# Side-chain substitutions in a nanobody designed against an Acinetobacter DUF2171 protein

Target, a DUF2171 domain-containing protein from Acinetobacter: MTTINVENIKSHADVIASCGTKVGEVDHLQGSDQIKLTKHGDGHHHLIPVSWVGEITDNKIVLTKDSQEVKDTWVEV

Starting binder, a 119-residue nanobody (VHH): QWQLVESGGGLVQAGGSLRLSCTASGFTVSTNRMGWYRQTAGNEREWVAFIFSAGNIYYADSVKGRFTISRDNAKNTVYLQMNSLKPEDTAVYYCATMRLSKYEVKMYWGQGTPVTVSS

Backbone model:
């Protein structure tokens, strides 16, 4: 199976849900399996698992989940 | 011009199989995320399956083990093999891709191919 190369998850990359909606930007990789997103308009950071990543481009991270599911299930920190 | 054309829909009895095809023009399926979605009347489109450019594949829970997405890069075509079909699989099926550019993200859709699964 294809493995996502976590070294390609760059700070400031756009995080795009499967529907095309931007849900945030990468702050940094937290541990080996979580992505911490930059502070959202609600004043909080959020964590998403690396396992949600379907594709990494130069400046975009495309997720396998749509924006509603992301926002319903991401972890507030 | 990016275009997607679906085919292969039709009427099938429960437990049956269909294979959908999606032929792309204006871009190559091997370098773009390809996906199948479906839509029933009065509802939003729901995703069914994705195949990303690197070949990694994801399925919605409702179709896992019954549906298989694949691609033929020489024909610039993506397939959805649908087995063990159920009446709840009745929908219009859409092929889709995501075009990524520096400044925007845009979804492209085919016209849809209707699938009816009779009980």

The site combines target strand residues I16, G54, E55, K60, V62 and L63 with target loop residues T2, A17 through G20, V53, T57 and T64. The nanobody's CDR2 covers the region around target G54 and T64, CDR3 lies across target I16, C19, K60 and V62, and R33 in CDR1 hydrogen-bonds to the backbone of target S18.

Nothing here is assayed: all structures and effects on binding are model predictions. Numbering is sequential along each chain, without an antibody scheme, and residues belong to the binder unless marked as the target's. Each mutant is compared with the parent sequence, the best design up to that point.

## 1. N to L at position 56

The modeled complex suggests that N to L at position 56 greatly loosens binding. In CDR2, N56 hydrogen-bonds to the backbone of target G54. Leucine is similar in size but has no polar group, and instead rests against target I4 and G54. This nonpolar contact apparently cannot make up for the hydrogen bond, and N56 stays.

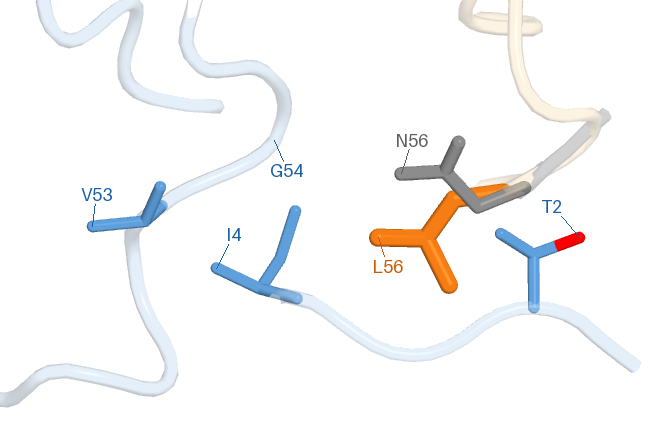
N to L at position 56, with the old side chain in gray, the new one in orange, and target T2, I4, V53 and G54 in blue. These views use one predicted model apiece and draw its polar contacts as dashes; only those that persist from model to model count as bonds in the text.

## 2. K to T at position 102 and M to Q at position 107

The mutant with K to T at position 102 and M to Q at position 107 is predicted to be a better binder than the parent sequence. Both CDR3 positions keep their partners: 102 grazes target K60, and 107 lies against target C19. Nearby, M98 trades target I16 and V62 for target G20. These contacts do not explain the gain, and this mutant alone cannot assign it to either substitution. Both are carried forward.

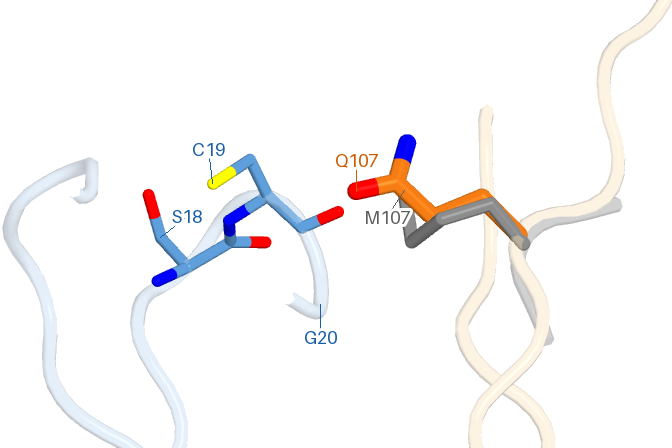
M to Q at position 107, beside target S18, C19 and G20.

## 3. Q to H at position 107

With Q to H at position 107, predicted binding is severely impaired. Q107 sits against target C19, whereas the mutant cannot be placed reliably on the target. Methionine and glutamine are both flexible and unbranched, so a rigid ring may fit poorly beside this target loop. The parent sequence is retained.

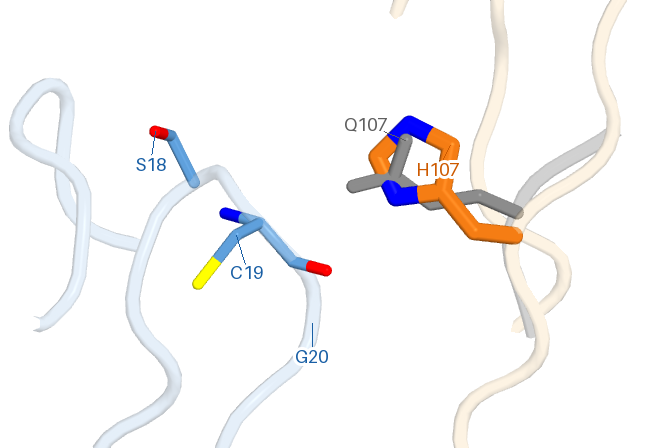
Q to H at position 107, with target S18, C19 and G20.

## 4. G to Y at position 55 and V to W at position 105

With G to Y at position 55 and V to W at position 105, the computed interaction is strongly undermined. In the parent sequence, G55 in CDR2 only brushes target T2, while V105 in CDR3 nestles among target I16, G20 and K60. The mutant has no well-defined binding mode. Tryptophan may overfill the valine's space, or CDR2 may need glycine's backbone freedom. Neither substitution is kept.

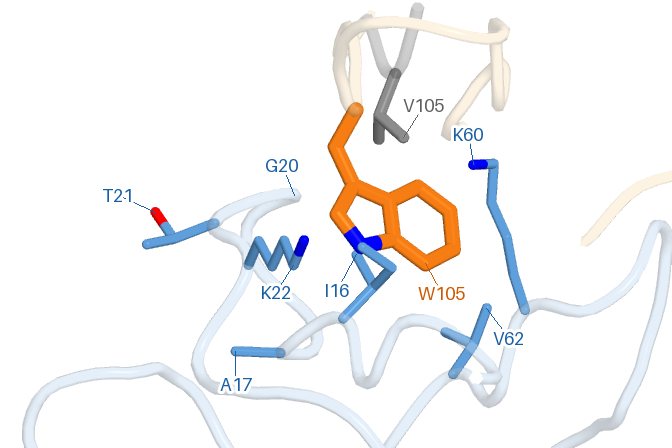
V to W at position 105, laid onto the earlier design's pose, with target residues including I16, G20, K60 and V62.

## 5. F to L at position 52 and L to T at position 100

The predicted verdict on F to L at position 52 with L to T at position 100 is sharply reduced binding. F52 in CDR2 covers target G54, E55 and T64, and L100 in CDR3 meets target V62. No dependable complex emerges for the mutant, which is dropped. Both substitutions remove nonpolar surface, a plausible cause, although their shares cannot be separated.

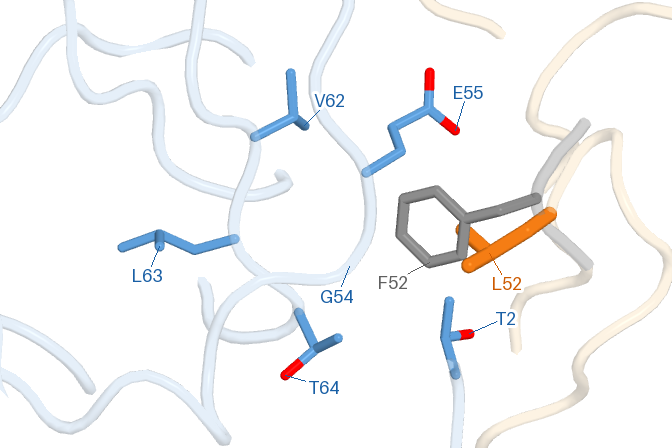
F to L at position 52, with target residues including G54, E55, V62 and T64.

## 6. S to D at position 101

S to D at position 101 essentially leaves predicted binding as it is. This CDR3 residue hydrogen-bonds to target K60 through its own backbone, and aspartate does the same. The added negative charge brings no evident benefit, perhaps because the side chain does not engage the lysine. S101 remains.

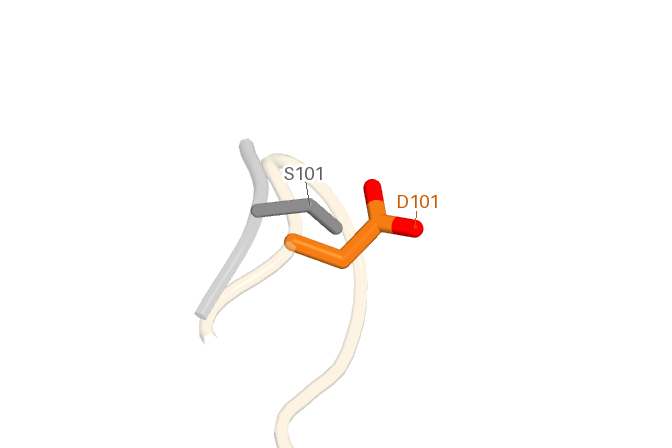
S to D at position 101, with no target residue close enough to be drawn.

## 7. F to S at position 50 and M to N at position 98

Modeling suggests that F to S at position 50 with M to N at position 98 loosens binding drastically. F50 in CDR2 and M98 in CDR3 both contact target S18, and M98 also reaches target G20. With smaller, polar residues at both positions, the nanobody's placement becomes uncertain. Lost packing around this target loop is a likely reason, through either substitution or both. The pair is discarded.

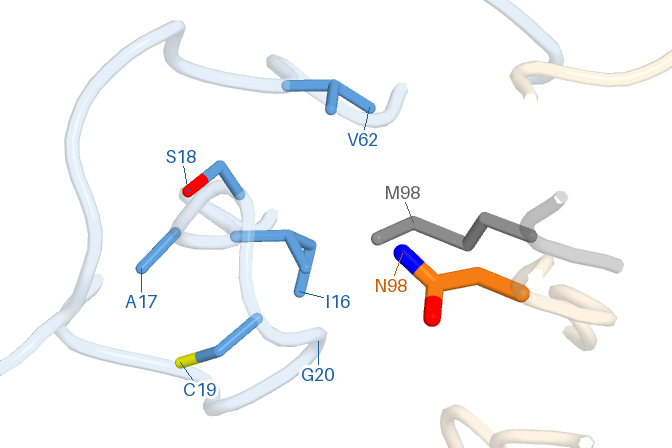
M to N at position 98, facing target I16 through G20 and V62.

## 8. S to I at position 53

The mutant with S to I at position 53 is expected to be a far worse binder than the parent sequence. S53 in CDR2 hydrogen-bonds to target E55; isoleucine leans on that glutamate and bonds to it only through the backbone. N56 switches its hydrogen bond from the backbone of target G54 to that of target T2, and L100 leaves target V62. New contacts of F50 with target T64 and of M98 with target V62 do not appear to compensate. The bulkier residue may shift the interface, and it is not kept.

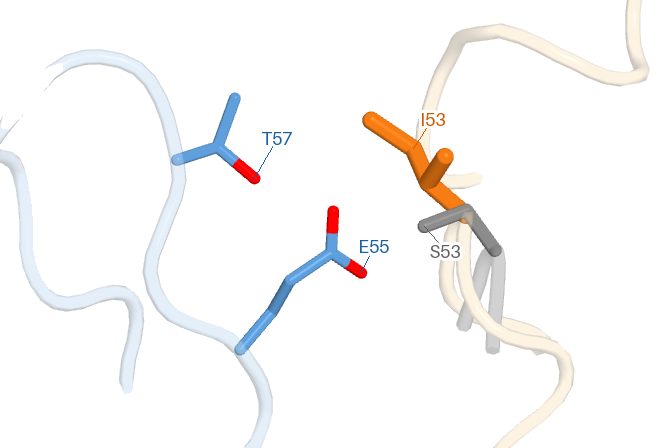
S to I at position 53, near target E55 and T57.

## 9. M to L at position 98

With M to L at position 98, computed binding is improved. Methionine presses against target S18 and G20, whereas leucine only skims target A17 through G20 and V62. Meanwhile the CDR2 aromatics gain contacts: F50 with target T64, F52 with target V62, and Y58 with target G54. The shorter, still nonpolar side chain may let CDR2 settle more closely. This mutant becomes the parent sequence.

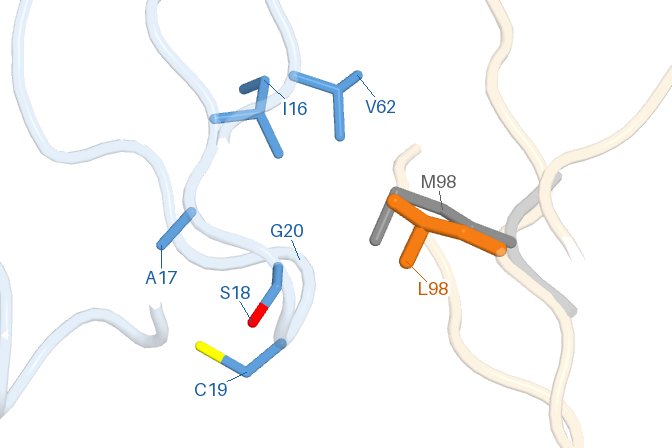
M to L at position 98, opposite target I16 through G20 and V62.

## 10. F to M at position 52 and L to Y at position 98

Owing to F to M at position 52 and L to Y at position 98 together, the modeled interaction is badly undermined. F52 now spans target G54, E55, V62 and T64, and L98 lightly touches the target loop around S18. The mutant finds no convincing orientation and is set aside. Removing a flat ring at 52 or crowding one in at 98 could each be responsible.

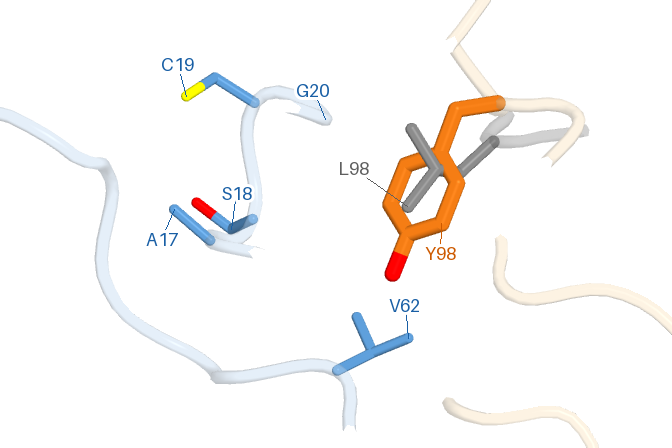
L to Y at position 98, laid onto the earlier design's pose, with target A17 through G20 and V62.

## 11. R to Q at position 33

The computed verdict on R to Q at position 33 is greatly reduced binding. R33 donates a hydrogen bond to the backbone of target S18. Glutamine, probably too short to reach, loses this bond and makes only glancing contact with target E55. S53 gains a hydrogen bond to target E55 without rescuing the mutant, so R33 stays.

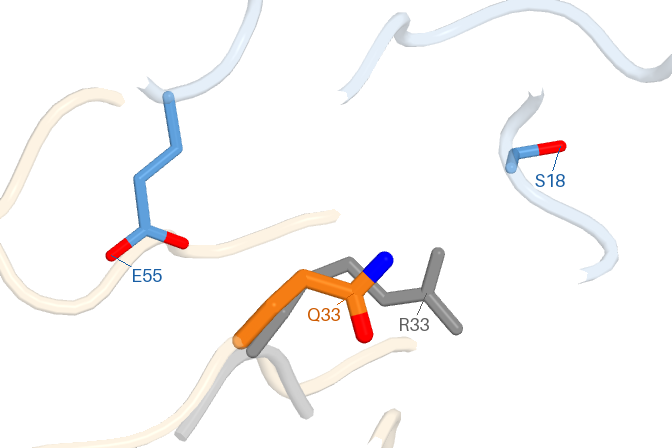
R to Q at position 33, with target S18 and E55.

## 12. A to S at position 54

What A to S at position 54 does is reduce predicted binding. A54 in CDR2 touches target T2 in the starting design but has no consistent partner in the parent sequence. Serine grazes target E55, and neighboring S53 gains backbone and side-chain hydrogen bonds to that glutamate. The contacts do not account for the decline. Alanine is retained.

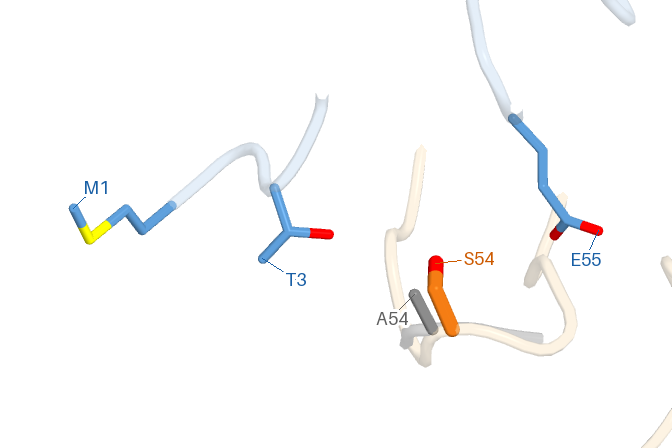
A to S at position 54, near target M1, T3 and E55.

## 13. T to K at position 102

The modeled complex suggests that T to K at position 102 does not appreciably change binding. Either residue makes only marginal contact with target K60. Because this restores the original lysine at little cost, the gain in mutant 2 probably comes from glutamine at 107, although the comparison now includes L98. The parent sequence keeps T102.

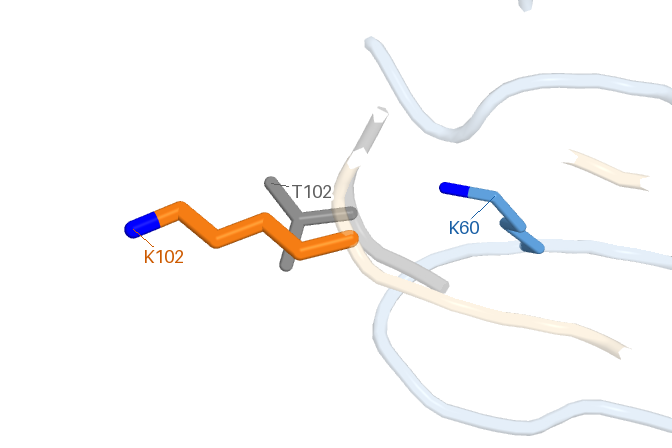
T to K at position 102, beside target K60.

## 14. F to W at position 52

The mutant with F to W at position 52 is predicted to be a much worse binder than the parent sequence. Phenylalanine lies over target G54, E55, V62 and T64, while tryptophan yields no trustworthy arrangement. Lacking a side chain, target G54 lets a ring approach the strand closely, but the space may be too small for an indole. Aromatic character alone seems insufficient, and F52 remains.

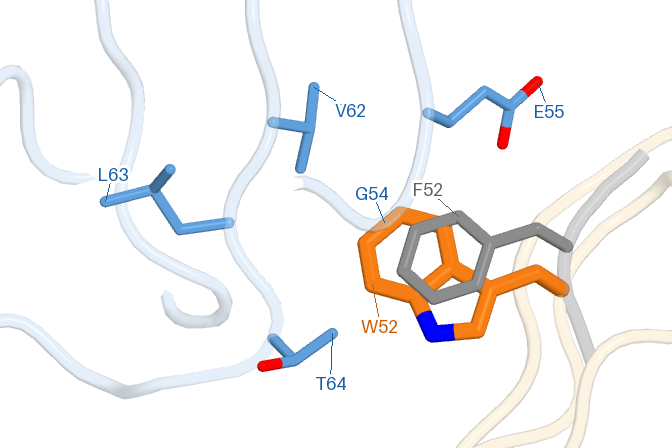
F to W at position 52, with target G54, E55, V62, L63 and T64.

## 15. R to I at position 33

With R to I at position 33, modeled binding is heavily impaired. Isoleucine's side chain cannot reproduce the hydrogen bond to the backbone of target S18, and the mutant's position on the target is unresolved. Together with the glutamine result, this suggests a need for both arginine's length and its hydrogen-bond donors. The substitution is rejected.

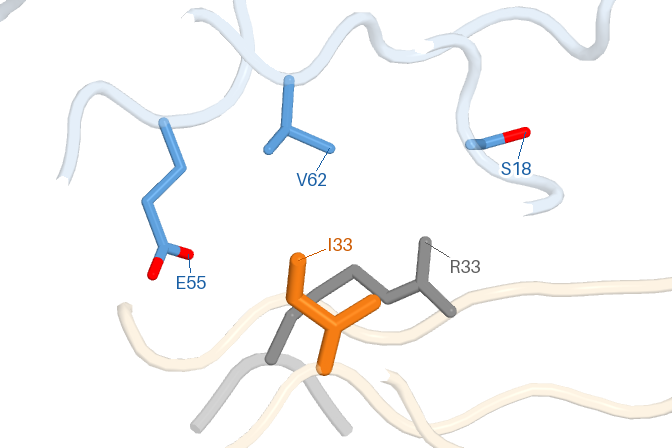
R to I at position 33, with target S18, E55 and V62.

## 16. S to T at position 101

After S to T at position 101, the predicted interaction is essentially undisturbed. In the current parent sequence, serine only brushes target K60, as does threonine in the mutant. As with aspartate, the side chain appears to matter little here. Serine is kept.

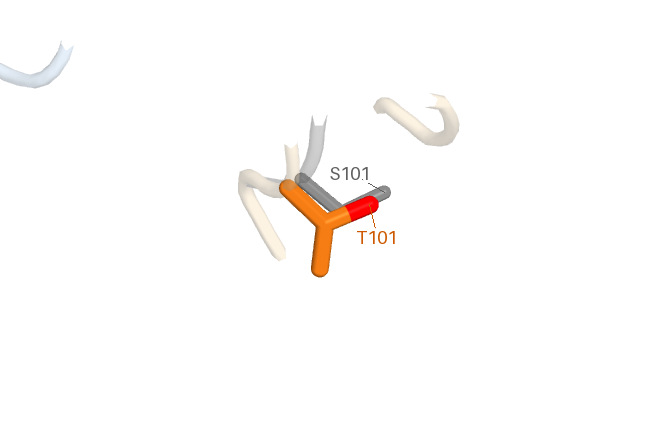
S to T at position 101, where no target residue is near enough to be shown.

## 17. N to L at position 56

The modeled verdict on N to L at position 56, now in the current parent sequence, is greatly reduced binding. N56 touches target T2 and hydrogen-bonds to the backbone of target G54. Leucine contacts target T2 and I4 but gives up that bond, while S53 gains one to target E55. The agreement with mutant 1 points to the asparagine's bond as important in both backgrounds, and N56 is retained.

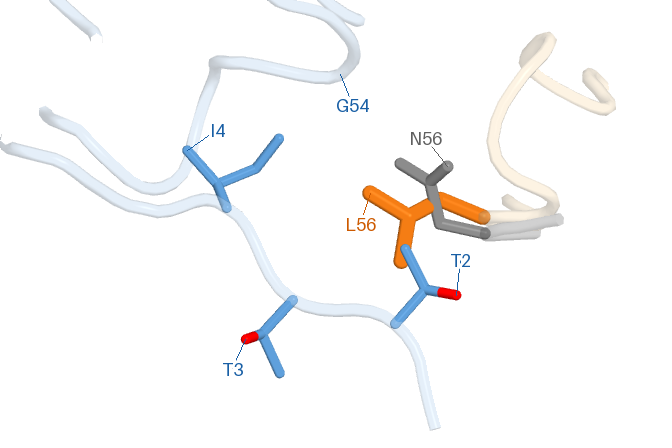
N to L at position 56, near target T2, T3, I4 and G54.

## 18. F to S at position 50 and Q to I at position 107

Together, F to S at position 50 and Q to I at position 107 steeply reduce expected binding. In the parent sequence, F50 bridges target S18 and T64, and Q107 rests on target C19. The mutant has no reliably defined complex and is not carried forward. Serine at 50 also features in mutant 7, which casts suspicion on it, but it is never tested alone, and the branched isoleucine may contribute.

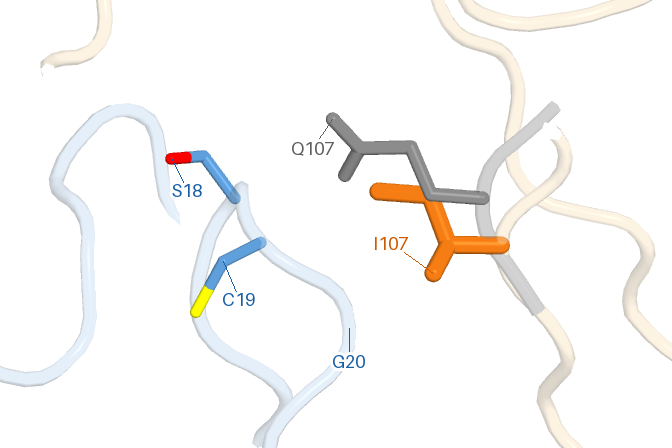
Q to I at position 107, beside target S18, C19 and G20.

## The final design and what the target favors

The best design is mutant 9, which carries M to L at position 98, K to T at position 102 and M to Q at position 107. It is predicted to bind far better than the starting nanobody, and its interface is modeled with confidence.

Final sequence: QWQLVESGGGLVQAGGSLRLSCTASGFTVSTNRMGWYRQTAGNEREWVAFIFSAGNIYYADSVKGRFTISRDNAKNTVYLQMNSLKPEDTAVYYCATLRLSTYEVKQYWGQGTPVTVSS

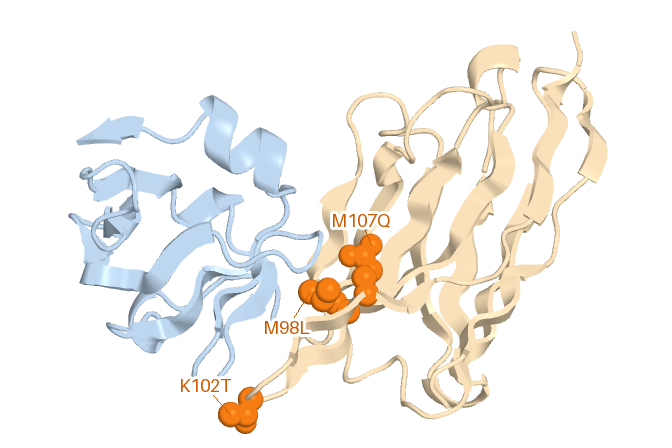
The whole final complex, with the target in pale blue, the binder in pale orange, and side chains that differ from the start as orange spheres.

The predictions favor a binder that anchors polar side chains on the target's backbone: a long arginine at 33 for target S18, and asparagine at 56 for target G54. Alongside these, F50, F52 and Y58 supply aromatic packing over target S18, G54, E55, V62 and T64, with phenylalanine strongly preferred to tryptophan at 52. Aliphatic L100 and V105 cover target I16, G20, K60 and V62. Support for F50, L100 and V105 comes only from contacts and double mutants, and for Y58 from contacts alone.

Beside the target loop around C19, the predictions favor leucine over methionine at 98 and, probably, a flexible glutamine at 107. Positions 101 and 102 tolerate the alternatives tried. Predicted binding suffers with isoleucine at 53, serine at 54 and histidine at 107. More broadly, the models argue against crowding the interface with larger rings or trading a hydrogen bond to the target's backbone for extra nonpolar contact.